A binder for this site on the DUF2922 domain-containing protein of Holzapfeliella floricola faces a mixed chemical problem. It must cover aliphatic side chains from a strand and a helix while accommodating the polar side chains and loop backbone around them, which are costly to strip of water without new hydrogen bonds.

Target sequence: MTNETLTLQLEFKDAEKKTRQLNLEHTKQDLSAELVQQAMNQIVTSHLIDKKGVDAYQSPQAARYIRRTVSDVFAAAKN

Starting nanobody (VHH): QVQLVESGGGSVQAGGSLRLSCAASGQTSSILIMGWFRQAPGKEREGVAALWVFLGATYYADSVKGRFTVSLDNAKNTVYLQMNSLKPEDTALYYCAAALRPGDNQLRPSSYAYWGQGTQVTVSA

The two are predicted to dock like this:
């Protein structure tokens, strides 16, 4: 019911070849690879520099939907 | 390089609805995020809603969640803000804004490079 979330994870390598992830909620479902890559390329060309002077989103690596579902085995109701 | 023009403001009684429009022109293919902001007299400009153009991710201020909906018409390069269940506290000058790169907070004015001139919304008790 309200225990399910869907996140679009955009994965990049930064200028130091370390993995950076940008996680977005409430995106369109079933986005095409082409549209997602277009958005990631715009993020790359923005040349966002982090506080350490590193180009944070230099190279697109992957994009994926992450579905998380929580099912309680127990939840306290009284007391 | 990008021009933003808001429309749809006006006066309405509390509980009413308005729909704001923001038409973008110029180098619109560079726009990554569109946002709506508002400023009441004597207050700082605050973020209301934001939408990622290609990806459709939406963000809302807590004060407007469930009442306001941001949407996009890609064919017209126009973003909308549907405002329902309006309250006198929603009275403000409403601005459209565009960002060309991701920021850490989509509702923060400093994340946005281009701004419209604003459209007035007045909600009477």
């Amino acid at each position: 019911m309200t225990n399910e979330t869907l996140t679009l994870q955009l994965e990049f390598k930064d200028a130091e070849k370390k993995t950076r992830q940008l996680n977005l909620e409430h995106t369109k479902q079933d986005l095409s690879a082409e549209l997602v890559q277009q958005a990631m390329n715009q993020i790359v060309t923005s040349h966002l520099i982090d506080k350490k002077g590193v180009d944070a989103y230099q190279s697109p690596q992957a994009a994926r939907y992450i579905r998380r579902t929580v099912s309680d085995v127990f939840a306290a109701a009284k007391n | 390089q990008v021009q933003l023009v808001e429309s749809g403001g006006g006066s309405v009684q509390a509980g009413g609805s308005l729909r704001l429009s923001c038409a973008a022109s110029g180098q619109t293919s560079s726009i990554l995020i569109m946002g709506w902001f508002r400023q009441a007299p004597g207050k700082e400009r605050e973020g209301v809603a934001a939408l990622w153009v290609f990806l459709g991710a939406t963000y809302y201020a807590d004060s407007v969640k469930g009442r306001f909906t941001v949407s996009l018409d890609n064919a017209k390069n126009t973003v909308y803000l549907q405002m329902n269940s309006l309250k006198p506290e929603d009275t403000a000058l409403y601005y459209c804004a565009a960002a060309l790169r991701p920021g850490d907070n989509q509702l923060r004015p400093s994340s946005y490079a281009y701004w419209g001139q604003g459209t007035q919304v007045t909600v009477s008790a």

Structures and outcomes alike are computed rather than measured, with effects on binding judged from the predicted interfaces. Numbering is sequential along each chain and follows no antibody scheme.

Initially, the binder's CDR2 lays Trp52 against the target's strand and helix, Phe54 along that helix, and Leu55 in an aliphatic cluster. Leu32 of CDR1 and Pro102 of CDR3 both meet target Ile43. Each step mutates the parent sequence, meaning the best binder so far. Target residues are labelled as such; all others are the binder's.

## Step 1: Positions 55, 58 and 100

Leu55Ile, Thr58Asn and Leu100Phe together underperform in silico. In the parent sequence, Leu55 nestles among target Leu8, Leu24, Leu31, Val36 and Ala39, while Thr58 and Leu100 are peripheral. The variant cannot be placed reliably, so no new contacts explain the loss.

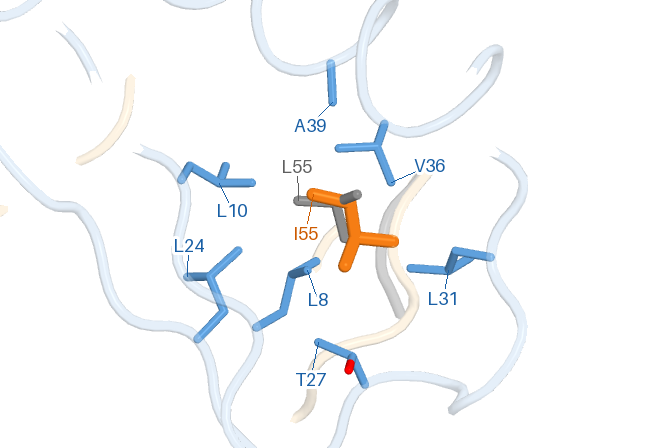
Leu55Ile is shown near target Leu8, Leu24 and Leu31, with the old side chain gray, the new one orange and target residues blue. The close-ups each come from a single predicted structure, whose polar contacts are dashed; only those that persist from model to model count as bonds in the text.

## Step 2: Positions 30, 54 and 102

Ser30Arg, Phe54Leu and Pro102Ala are predicted to be tolerated, but bring no gain and are not kept. Leu54 still covers target Leu35, Gln38 and Ala39, and Leu32 takes over the contact with target Gln42, suggesting that position 54 needs no ring. Ala102 gives up proline's contacts with target Ile43 and Tyr57.

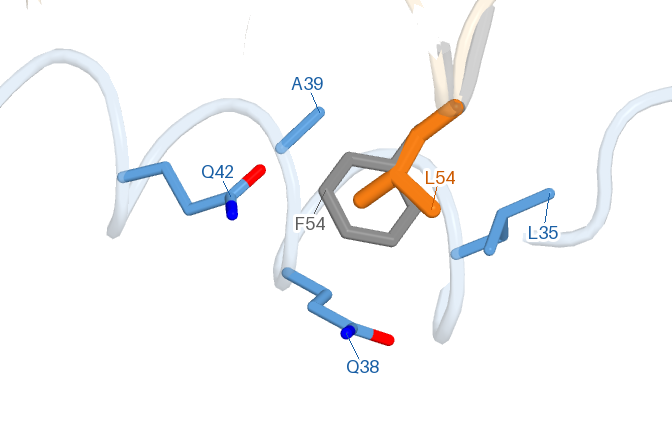
Phe54Leu is shown with target Leu35, Gln38, Ala39 and Gln42.

## Step 3: Positions 56 and 100

With Gly56Arg and Leu100Phe, the design ranks lower. Gly56 skirts the target loop from His26 to Lys28, where a long cationic side chain could be crowded or repelled. No dependable complex emerges, however, and Leu100Phe, shared with step 1, may equally contribute.

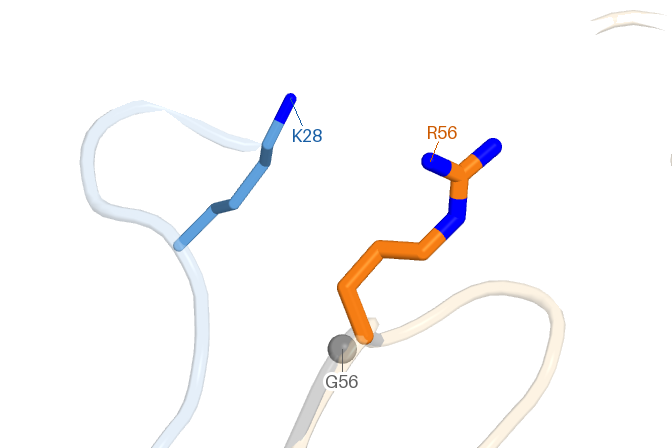
Gly56Arg is shown beside target Lys28.

## Step 4: Positions 30 and 58

Ser30His with Thr58Arg is computed to be neutral, and the parent sequence stands. His30 gains a backbone hydrogen bond to target Gln42 and Pro102 reaches target Leu22, while Arg58 only brushes target His26. The new bond may merely replace one with water.

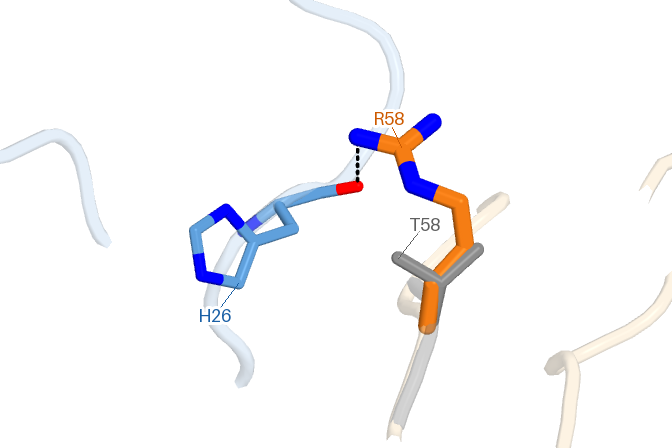
Thr58Arg is shown beside target His26.

## Step 5: Positions 55 and 101

Leu55Gln and Arg101Thr are predicted to be severely damaging. The first puts an amide where leucine met aliphatic groups, and the second shortens a side chain that rested on target Ser46. Unsatisfied polarity is a plausible cause, though the variant has no trustworthy placement.

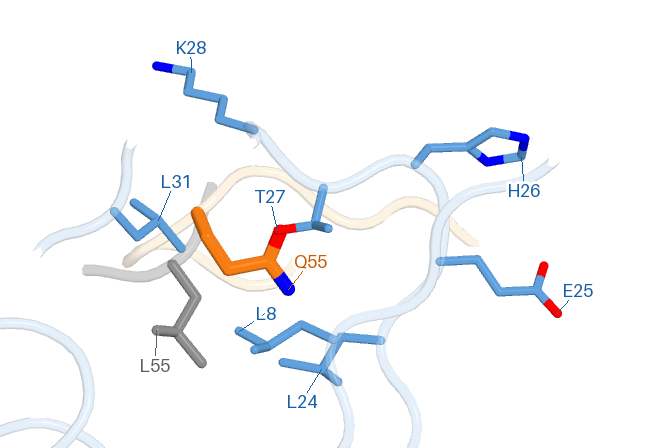
Leu55Gln is shown with target Leu8, Leu24, Lys28 and Leu31.

## Step 6: Positions 52 and 101

The pair Trp52Val and Arg101Ser ranks far lower. Trp52 spans target Leu22, Leu24 and Ile43, a distance valine is probably too short to bridge. The new geometry is uncertain, and the loss of Arg101 cannot be separated from that of the indole.

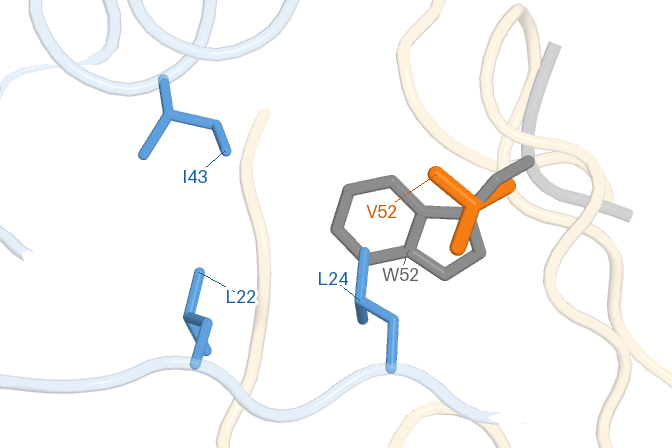
Trp52Val is shown with target Leu22, Leu24 and Ile43.

## Step 7: Positions 52 and 54

Trp52Phe and Phe54Ile are predicted to stabilize the complex, and both enter the parent sequence. Phe52 retains target Leu24, while Ile54 covers target Leu35, Gln38 and Ala39. Target Gln42 gains a contact with Leu32 and a backbone hydrogen bond from Ile31, and Pro102 reaches target Leu22. The smaller hydrophobic groups may let neighbouring loops settle closer.

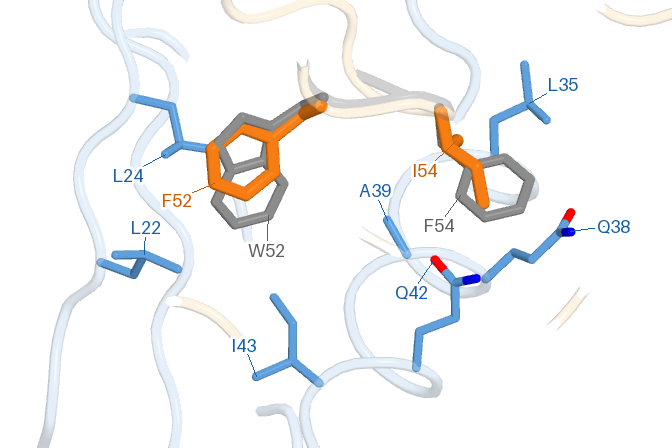
Trp52Phe and Phe54Ile are shown with target Leu24, Leu35, Gln38, Ala39 and Ile43.

## Step 8: Positions 32 and 102

Leu32Ile with Pro102Ser is computed to be highly unfavorable. Ile32 preserves the contacts with target Gln42 and Ile43, whereas Ser102 loses proline's packing against target Leu22, Ile43 and Tyr57. Uncovering this nonpolar patch seems the likelier cause, although alanine was tolerated in the different context of step 2.

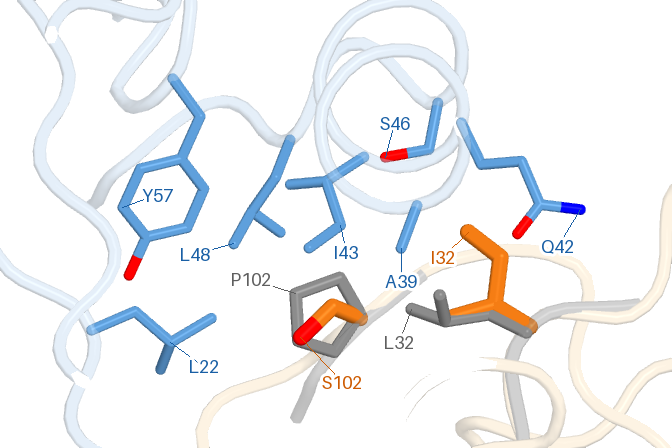
Pro102Ser and Leu32Ile are shown with target Leu22, Gln42, Ile43 and Tyr57.

## Step 9: Positions 32 and 100

Leu32Phe and Leu100Ile underperform by a wide margin in silico. Phe32 still lies against target Gln42 and Ile43, and Ile100, like leucine, only grazes target Ser46. The contacts do not explain this result.

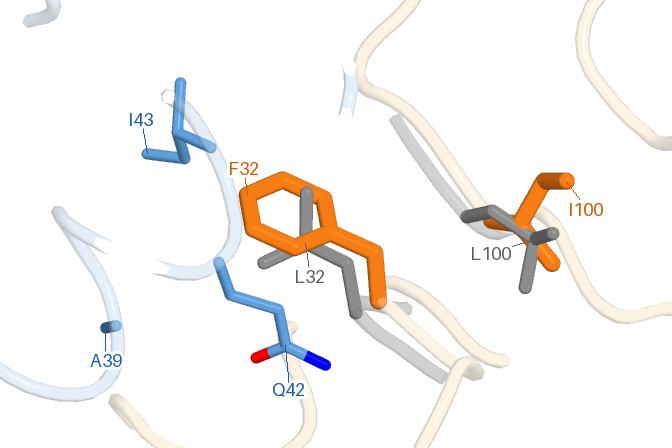
Leu32Phe and Leu100Ile are shown with target Ala39, Gln42 and Ile43.

## Step 10: Positions 31, 55 and 57

Ile31Gln, Leu55Trp and Ala57Asn are predicted to destabilize the complex greatly. Tryptophan may overfill the aliphatic cluster that held Leu55, while asparagine adds polar bulk beside target residues Leu24 to Thr27. Without a credible model of the bound variant, both explanations remain conjecture.

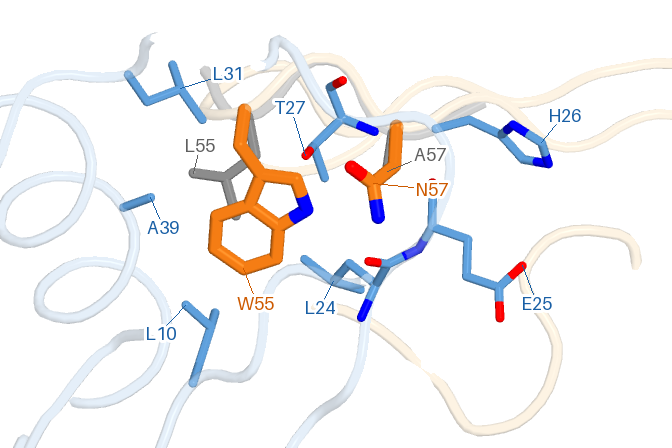
Leu55Trp and Ala57Asn are laid onto the earlier design's pose, near target Leu24, Thr27 and Leu31.

## Step 11: Positions 31, 59 and 102

Ile31Pro, Tyr59Phe and Pro102Tyr together outperform the parent sequence in silico and are carried forward. Tyr102 keeps target Leu22 and Ile43 covered, leaves target Tyr57 and adds a backbone hydrogen bond to target Ser46. Phe59 and Ala57 close onto target Leu24 as Phe52 shifts from it to target Ala39 and Ile43.

CDR1 meanwhile loses its hydrogen bonds to target Gln42 and its packing against target Ile43. Better nonpolar coverage by the other loops appears to outweigh this, though no mutation can be credited alone.

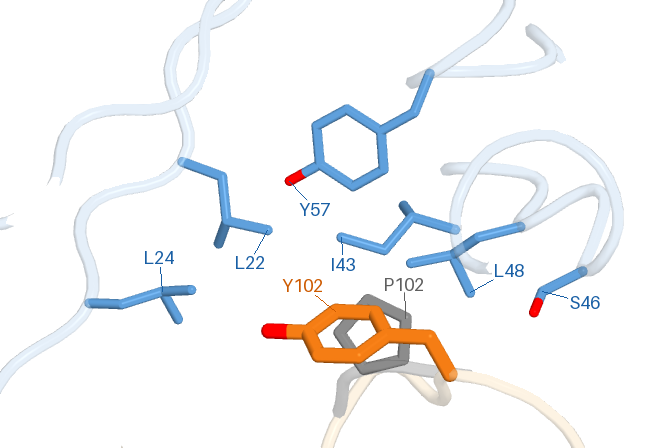
Pro102Tyr is shown with target Leu22, Ile43, Ser46 and Tyr57.

## Step 12: Positions 56, 59 and 104

The combination of Gly56His, Phe59Thr and Asp104Asn ranks lower. His56 meets target Lys28, Asn104 stays against target Leu48, and Arg101 gains a hydrogen bond to the backbone of target Ser46. However, Thr59 leaves target Leu24, and Thr58 loses its backbone pairing with target Glu25. These losses probably dominate.

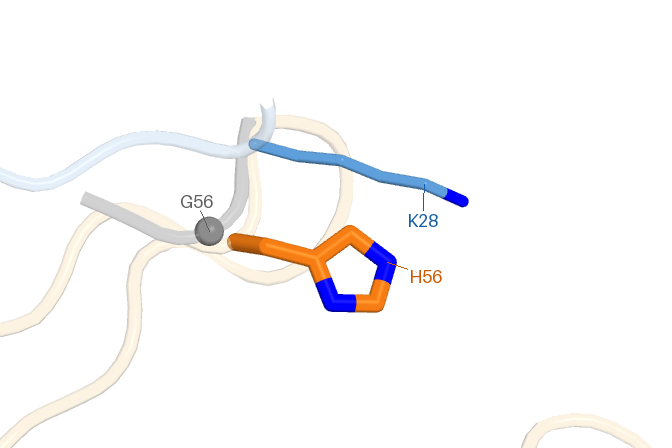
Gly56His is shown beside target Lys28.

## Step 13: Positions 55 and 56

Leu55Asn and Gly56Lys are computed to be strongly unfavorable. The binder adopts a different pose: Asn55 abandons the aliphatic cluster and the backbone bond with target Lys28 for target Val44 and Gln58, and Lys56 finds no consistent partner. This suggests that the original CDR2 tip helps set the binder's orientation.

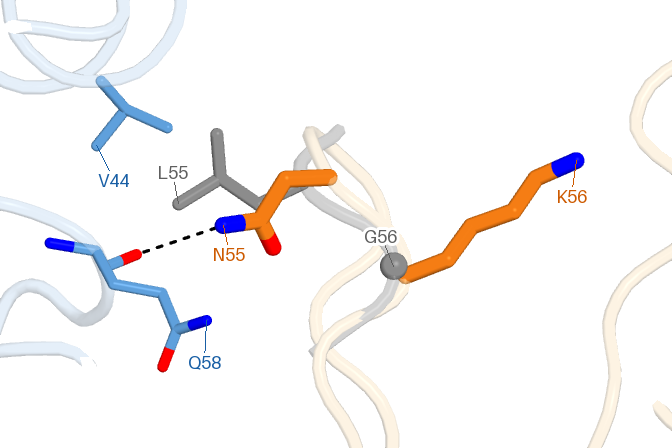
Leu55Asn and Gly56Lys are shown near target Val44 and Gln58, with the old binder laid onto the new pose.

## Step 14: Positions 32 and 101

Leu32Trp and Arg101Gln leave the ranking essentially unchanged and are not adopted. Trp32 stays against target Gln42, while Gln101 largely withdraws from target Ser46. In this background, position 32 apparently has room for bulk and Arg101 seems dispensable.

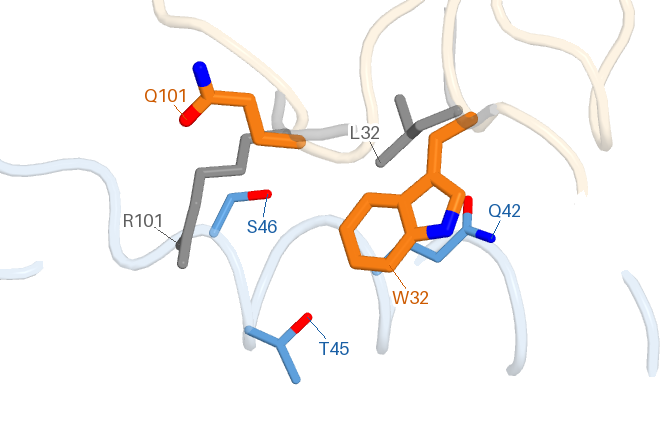
Leu32Trp and Arg101Gln are shown with target Gln42, Thr45 and Ser46.

## Step 15: Positions 32 and 55

Leu32Ile and Leu55Val are predicted to be advantageous, and both join the parent sequence. Ile32 maintains contact with target Gln42. Val55 keeps the backbone bond with target Lys28 and the contact with target Leu31, but relinquishes target Leu8, Val36 and Ala39. Elsewhere, Phe52 regains target Leu24 and Tyr102 replaces Asp104 against target Leu48. A more compact tip may seat the whole interface better, although valine's contribution is not isolated.

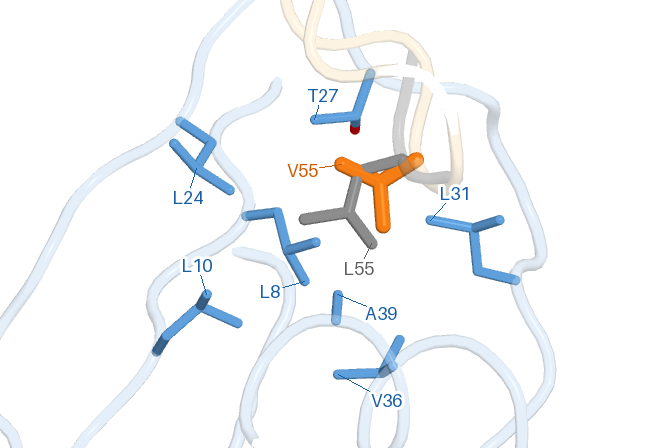
Leu55Val is shown with target Leu8, Leu31, Val36 and Ala39.

## Step 16: Positions 55 and 102

With Val55Lys and Tyr102Ser, the design ranks far lower. Lysine brings charge to a position facing target Leu31, and serine removes the ring covering target Leu22, Ile43 and Leu48. Either could undermine hydrophobic burial, but the prediction settles on no clear arrangement.

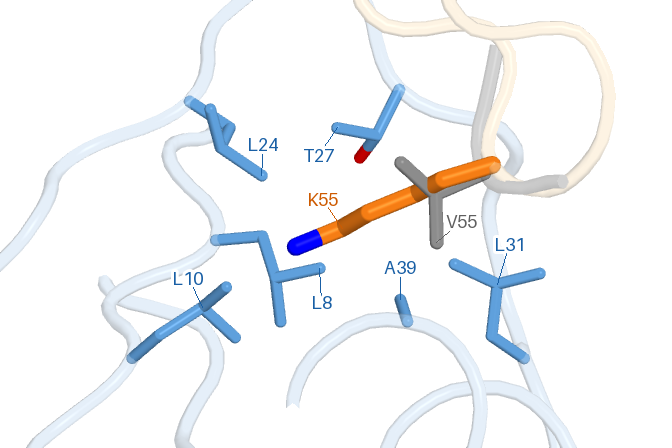
Val55Lys is laid onto the earlier design's pose, near target Leu8, Leu24 and Leu31.

## Step 17: Positions 32, 55 and 102

Ile32Leu, Val55Leu and Tyr102Leu underperform in silico. The restored Leu32 adds target Ile43, Leu55 reaches target Val36 and Ala39, and Leu102 trades target Leu22 for target Tyr57. Yet Phe52 loses target Ala39 and Ile43, and Thr58 no longer pairs with the backbone of target Glu25. Local gains seem to come at the expense of the wider fit.

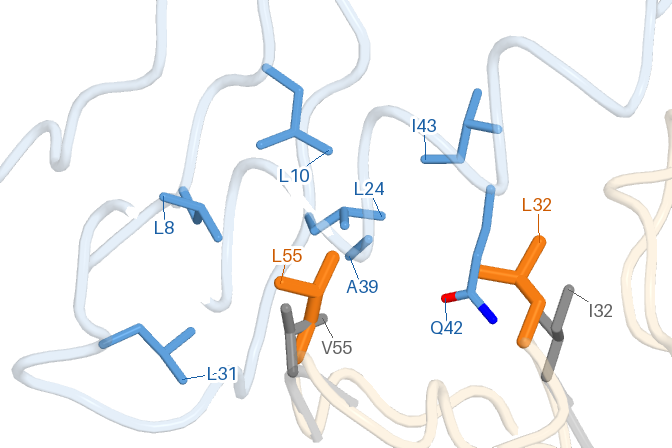
Val55Leu and Ile32Leu are shown with target Leu31, Ala39, Gln42 and Ile43.

## Step 18: Positions 56 and 102

Gly56Asp and Tyr102Gln are predicted to be very damaging. Aspartate may restrict a turn that glycine accommodates, and glutamine offers an amide to the nonpolar patch formerly under tyrosine. The variant's placement is too uncertain to distinguish these effects.

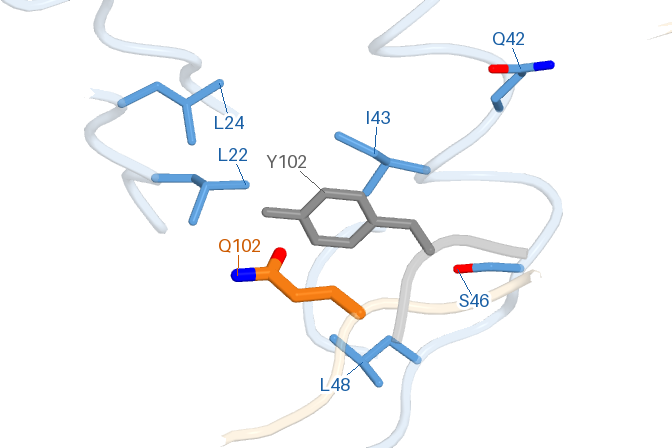
Tyr102Gln is shown with target Leu22, Ile43, Ser46 and Leu48.

## What the target asks of a binder

The best design is that of step 15, which ranks far above the start and has a confidently predicted interface. It carries Ile31Pro, Leu32Ile, Trp52Phe, Phe54Ile, Leu55Val, Tyr59Phe and Pro102Tyr.

Final sequence: QVQLVESGGGSVQAGGSLRLSCAASGQTSSPIIMGWFRQAPGKEREGVAALFVIVGATFYADSVKGRFTVSLDNAKNTVYLQMNSLKPEDTALYYCAAALRYGDNQLRPSSYAYWGQGTQVTVSA

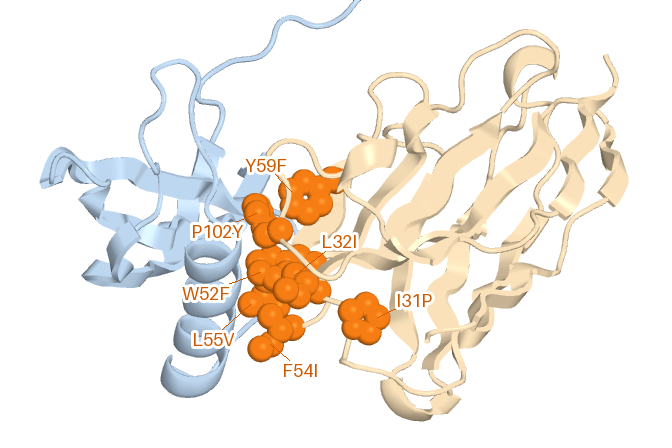
The whole final complex is shown with the target pale blue, the binder pale orange and side chains that differ from the start as orange spheres.

The predictions favor an interface carried by hydrophobic CDR2 side chains of moderate size. Phe52 bridges target Leu24, Ala39 and Ile43, Ile54 follows the helix, Val55 meets target Leu31, and Ala57 and Phe59 cover target Leu24. The polar loop is engaged through backbone pairing, Val55 with target Lys28 and Thr58 with target Glu25, and by a hydrogen bond from Thr58 to target His26. Beyond CDR2, the favored design sets Ile32 against target Gln42 and an aromatic ring at 102 over target Leu22, Ile43 and Leu48, with a backbone hydrogen bond to target Ser46.

Because the mutations come in groups, the cautions are inferences. The predictions disfavor variants with polar, charged or very bulky residues at 55, replacements for Gly56, small side chains at 52 or 59, and serine or glutamine at 102. They favor nonpolar groups sized to fit together while leaving the CDR2 backbone hydrogen bonds intact.